# An antibody Fv against the Vibrio replicative DNA helicase

The binder covers a patch of the Vibrio replicative DNA helicase where a basic loop near the N-terminus runs into a helix, flanked by neighbouring helices and loops. All structures and effects described here come from computational prediction, not measurement.

Target sequence: MATETMMKRKRSRLPPHSLEAEVNLLSGLLYNQTAWPELSSQLHRTLFYGQLHREVFDALAALFTFHREVSFQMLSDELRKRDADAQYYQLQELERYQINAASVTRYAEIVIERYQQREAWFAEHEGY

Starting Fv: VH: QVQLVQSGAEVKKPGASVKVSCKASGYTFTRYDINWMRQAPGQGLEWMGWIDPEDGETTYADKFQGRVTFTLDTSISTAYMELSRLRSDDTAVYYCARIGGSEGGEAFAYWGQGTLVTVSS VL: DVVMTQSPLSLPVTLGQPASISCRSSQSLLDDNDDTQLHWYLQKPGQSPQLLIYLKSFRASGVPDRFSGSGSGTDFTLKISRVEAEDVGVYYCMQNLDDPSTFGQGTKLEIK

Numbering is sequential along each chain, with no antibody scheme applied. Binder residues are marked heavy or light, and all others belong to the target.

Design 1. Heavy G101I replaces a CDR-H3 glycine that just grazes Leu14 and Tyr49. The change is predicted to weaken binding greatly relative to the starting Fv. No reliable pose emerges, but the loop may need glycine's small size or backbone freedom.

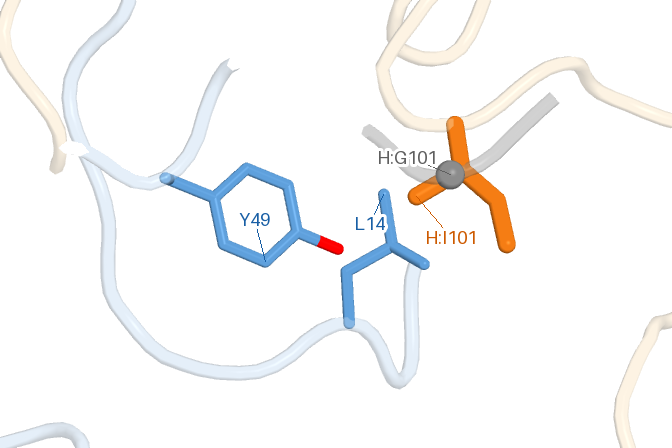
Heavy G101I near target Leu14 and Tyr49, with the old side chain gray, the new one orange and target residues blue. These views use one predicted model apiece and draw its polar contacts as dashes; the text follows the consensus of the predictions, so the two can differ.

Design 2. Heavy G101V puts a smaller branched side chain at the same spot by Leu14 and Tyr49. With this change, the Fv is expected to be a looser partner than the starting design. The pose is again uncertain. Valine costs less than isoleucine, which would fit a shortage of room.

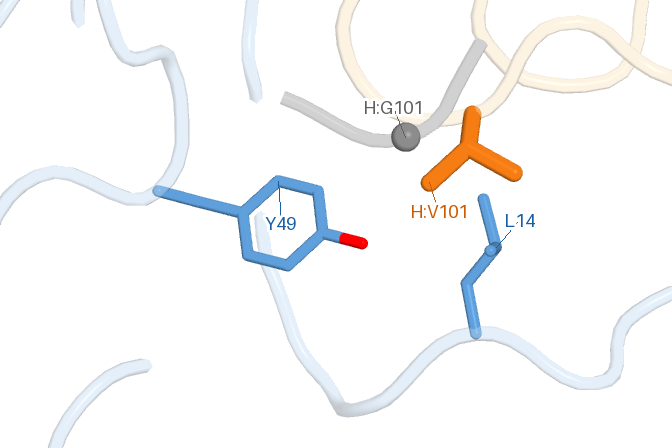
Heavy G101V near target Leu14 and Tyr49.

Design 3. Heavy S102V alters a CDR-H3 serine that rests against Tyr49 and shares a backbone hydrogen bond with Gln51. The computed verdict is inconsequential, and serine stays. Valine leans on Gln51 instead, while the Fv gains contacts to Arg11 and loses some to Leu14 and Glu20, perhaps an even trade.

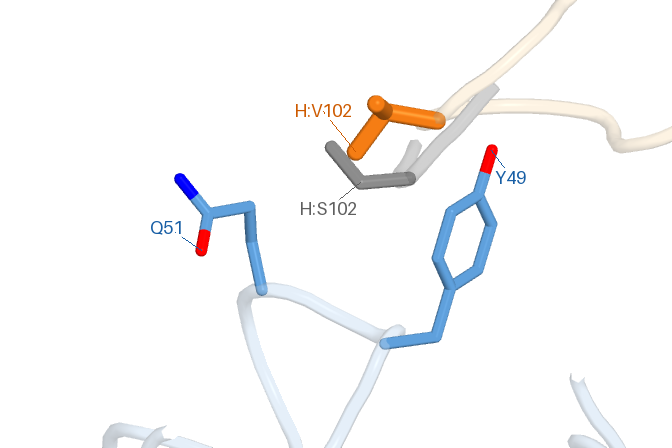
Heavy S102V with target Tyr49 and Gln51.

Design 4. Light F58H changes the CDR-L2 ring that covers Leu19, Glu20 and Val23 on the helix. The modelled variant seems to bind about as strongly as the starting Fv and is set aside. Histidine keeps only the Val23 contact, and the light Ser57 backbone gains a hydrogen bond to Gln90. The phenyl ring appears dispensable.

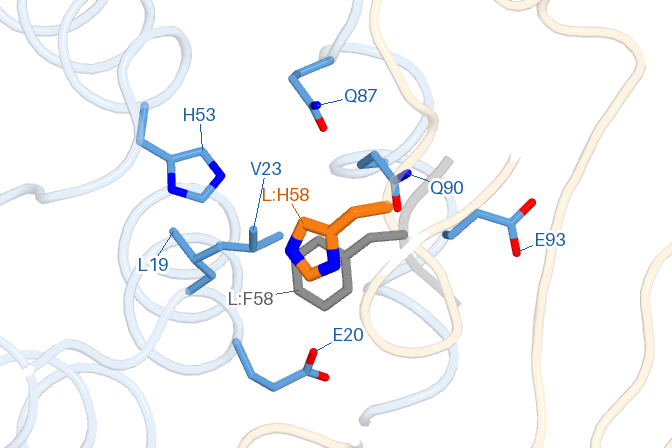
Light F58H with target residues including Leu19, Glu20, Val23 and Gln90.

Design 5. Heavy E106G comes with light D34G/D35T/F58Y. Heavy Glu106, in CDR-H3, hydrogen-bonds to Ser12 and touches Leu14. In CDR-L1, light Asp34 skims Ser18, Glu20 and Arg114, while light Asp35 bonds to the backbone of Leu19 and Glu20, beside light Phe58. Predicted affinity worsens sharply, leaving no dependable pose. Lost hydrogen bonds could be responsible, but no single change can be blamed.

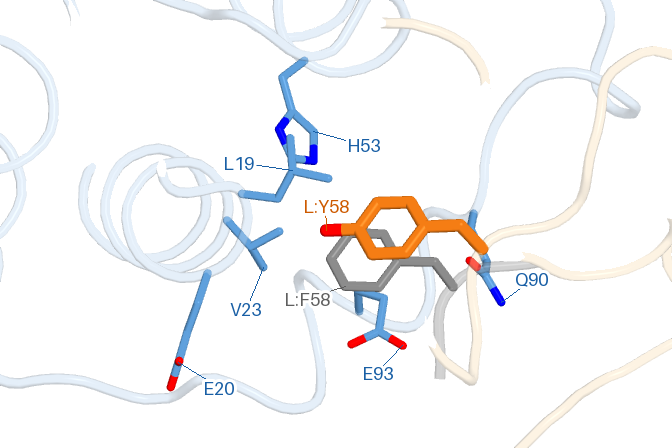
Light F58Y with target residues including Leu19, Glu20 and Val23.

Design 6. Light D34Y/Y54L/L55W/S101T alters light Leu55, a CDR-L2 residue lying against Leu19, along with more peripheral positions: light Asp34 by the helix, light Tyr54 in the framework near Leu19 and Gln90, and light Ser101 near Lys10. The computed effect is strongly unfavorable for binding, and the pose is unresolved. Tryptophan may crowd Leu19, though the changes cannot be separated.

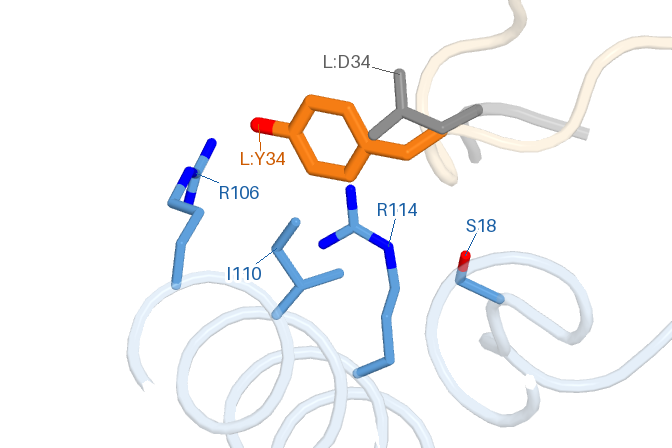
Light D34Y with target Ser18, Arg106, Ile110 and Arg114.

Design 7. Heavy G105M adds a side chain where CDR-H3 only brushes Leu14 and Leu19. It is predicted to leave binding about unchanged, so glycine stays. Methionine reaches both leucines and Tyr49, and contacts form elsewhere with Lys10 and Arg11. Losses may offset these gains, including the hydrogen bond from heavy Glu106 to Ser12 and the contact of heavy Tyr32 with Leu14.

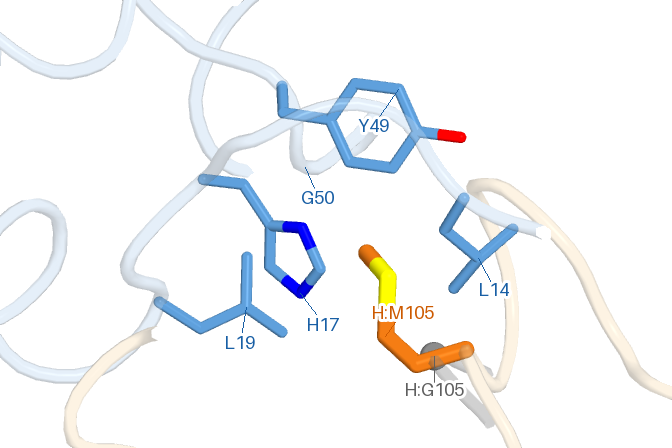
Heavy G105M with target residues including Leu14, Leu19 and Tyr49.

Design 8. Light R59F replaces a CDR-L2 arginine that lies against Tyr89 and hydrogen-bonds to its backbone. The target is expected to find this Fv much the same partner, and the starting design remains the best so far. Phenylalanine preserves the Tyr89 packing and a bond from its own backbone to Gln90, suggesting that the charge is not essential here.

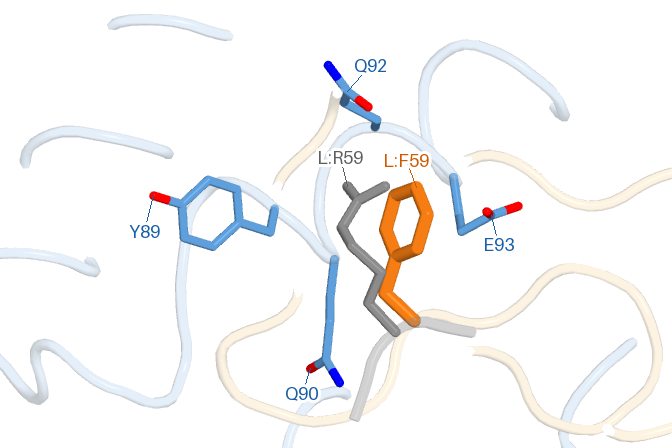
Light R59F with target Tyr89, Gln90, Gln92 and Glu93.

Design 9. Light F58M swaps the ring over Leu19, Glu20 and Val23 for a flexible, nonpolar chain. The predicted verdict is beneficial, making this the best design so far. Methionine keeps those contacts, light Asp35 and light Leu55 settle against Glu20, and light Asn33 bonds to Arg114, although light Arg59 stops packing against Tyr89. Since histidine brings no gain, a pliable chain may fit this helix better than a rigid ring.

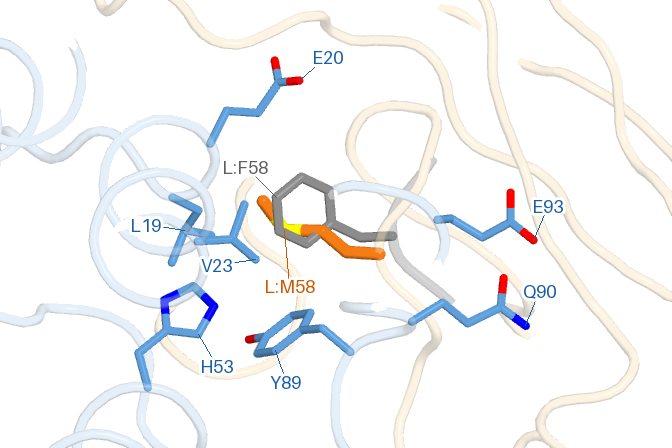
Light F58M with target residues including Leu19, Glu20, Val23 and Tyr89.

Design 10. Light L97V, added to light F58M, shortens a CDR-L3 residue that now scarcely reaches Lys10. In the model, it seems to bind more strongly than design 9, and it is carried forward. Valine forms a backbone-to-backbone hydrogen bond with Lys10, so the benefit may come from loop positioning more than from side-chain packing.

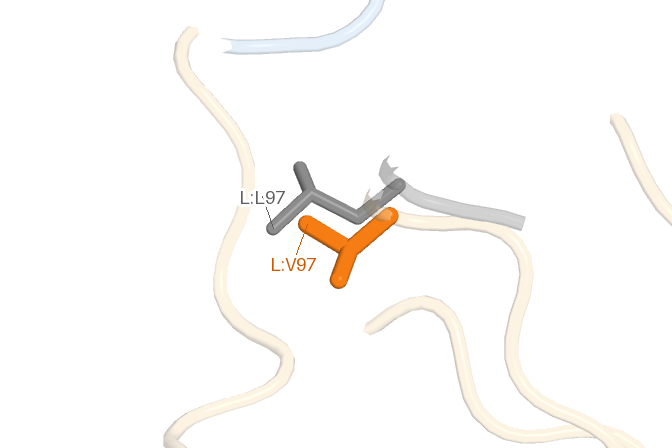
Light L97V, with no target residue close enough to be drawn.

Design 11. Heavy E57M/E106D comes with light D34Y/D35N. In design 10, heavy Glu57 of CDR-H2 forms a salt bridge with Arg13, heavy Glu106 contacts Ser12 and Leu14, and light Asp34 pairs with Arg114. Light Asp35 bonds to Ser18 and the helix backbone but sits near the similarly charged Glu20. Predicted affinity improves, and this becomes the best design so far. Light Tyr34 lies against Ala21, Tyr107 and Ile110, and light Asn35 bonds to Ser18 and the backbone of His17, Leu19 and Glu20. Heavy Asp106 still holds Ser12, while heavy Met57 hardly meets Arg13. New packing and relief of charge repulsion plausibly outweigh the lost salt bridges, though no change is isolated. Light D34Y also appears in design 6, so it evidently does not decide the outcome alone.

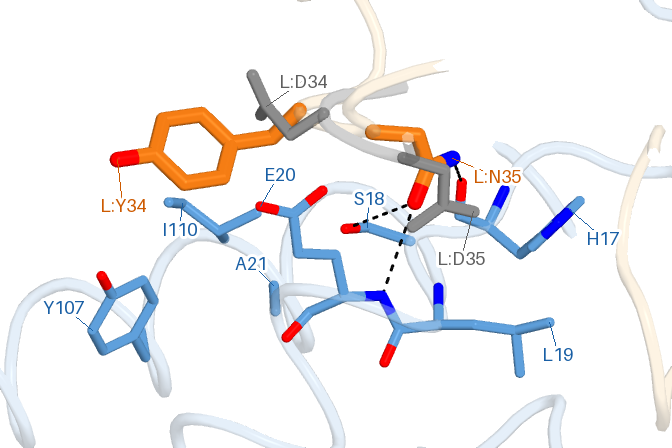
Light D34Y/D35N with target His17 through Ala21, Tyr107 and Ile110.

Design 12. Heavy R31V changes a CDR-H1 arginine that touches Tyr128, the target's last residue. The computed effect is neutral against design 11, and arginine stays. Valine makes no lasting contact, suggesting that this terminal interaction contributes little.

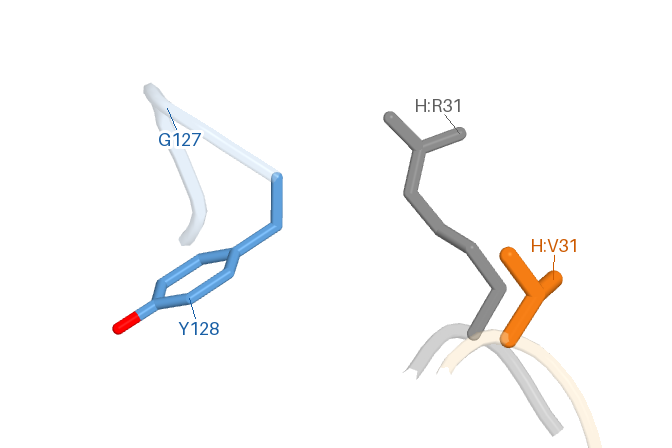
Heavy R31V with target Gly127 and Tyr128.

Design 13. Heavy E54H comes with light Q37Y/M58K/R59Y. Heavy Glu54 grazes His125 and Glu126, and light Gln37 has no consistent target contact. Light Met58 covers Leu19 and Val23, while light Arg59 bonds to Gln90 and pairs with Glu93. The set is predicted to weaken binding greatly relative to design 11. New contacts do form: heavy His54 meets Tyr128, light Lys58 engages His53 and Glu93, and light Tyr59 lies against Tyr89, Gln90 and Arg96. However, light Lys58 gives up Val23, light Asn35 loses its bonds to the Leu19 and Glu20 backbone, and heavy Glu103 leaves Leu52. The grip on the helix may matter more than the additions, but the responsible change is unknown.

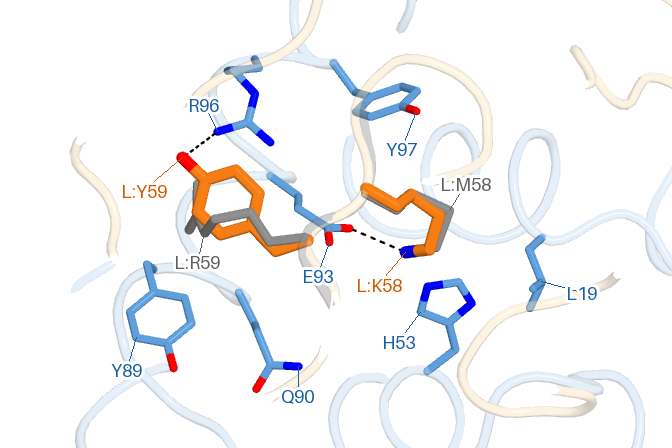
Light M58K/R59Y with target residues including Leu19, His53, Tyr89, Glu93 and Arg96.

Design 14. Heavy Y32I replaces the CDR-H1 ring resting on Leu14. The resulting Fv is expected to be a looser partner than design 11. Isoleucine makes no stable contact, heavy Asp52 and Asp55 lose interactions with Arg13, and light Tyr34 leaves Tyr107. The tyrosine's reach probably helps seat the target's basic loop.

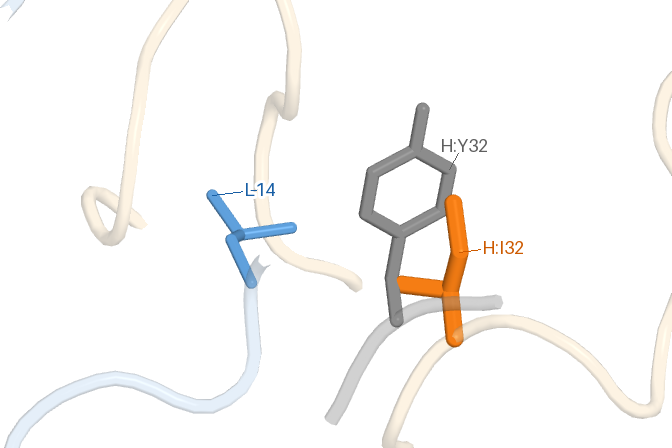
Heavy Y32I with target Leu14.

The best overall is design 11, which carries heavy E57M/E106D and light D34Y/D35N/F58M/L97V. It is predicted to bind far better than the starting Fv, with a confidently modelled interface.

Final Fv: VH: QVQLVQSGAEVKKPGASVKVSCKASGYTFTRYDINWMRQAPGQGLEWMGWIDPEDGMTTYADKFQGRVTFTLDTSISTAYMELSRLRSDDTAVYYCARIGGSEGGDAFAYWGQGTLVTVSS VL: DVVMTQSPLSLPVTLGQPASISCRSSQSLLDDNYNTQLHWYLQKPGQSPQLLIYLKSMRASGVPDRFSGSGSGTDFTLKISRVEAEDVGVYYCMQNVDDPSTFGQGTKLEIK

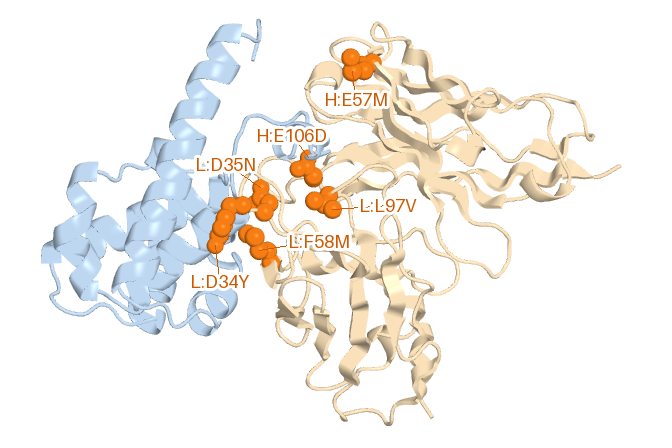
The final complex, with the target pale blue, the binder pale orange and side chains that differ from the start as orange spheres.

On the target's basic loop, the predictions favor acidic partners: heavy Asp52 and Asp55 for Arg13, heavy Asp106 for Ser12, and light Asp99 for Arg11. They also favor heavy Tyr32 and Ile99 against Leu14, and valine over leucine at light 97. On the helix, they favor a flexible, nonpolar side chain at light 58 and, as part of a combined change, an aromatic ring at light 34 beside a neutral hydrogen-bonding residue at light 35. They argue against branched side chains at heavy 101, isoleucine at heavy 32, and combinations that trade the hold on Leu19, Glu20 and Val23 for contacts farther out.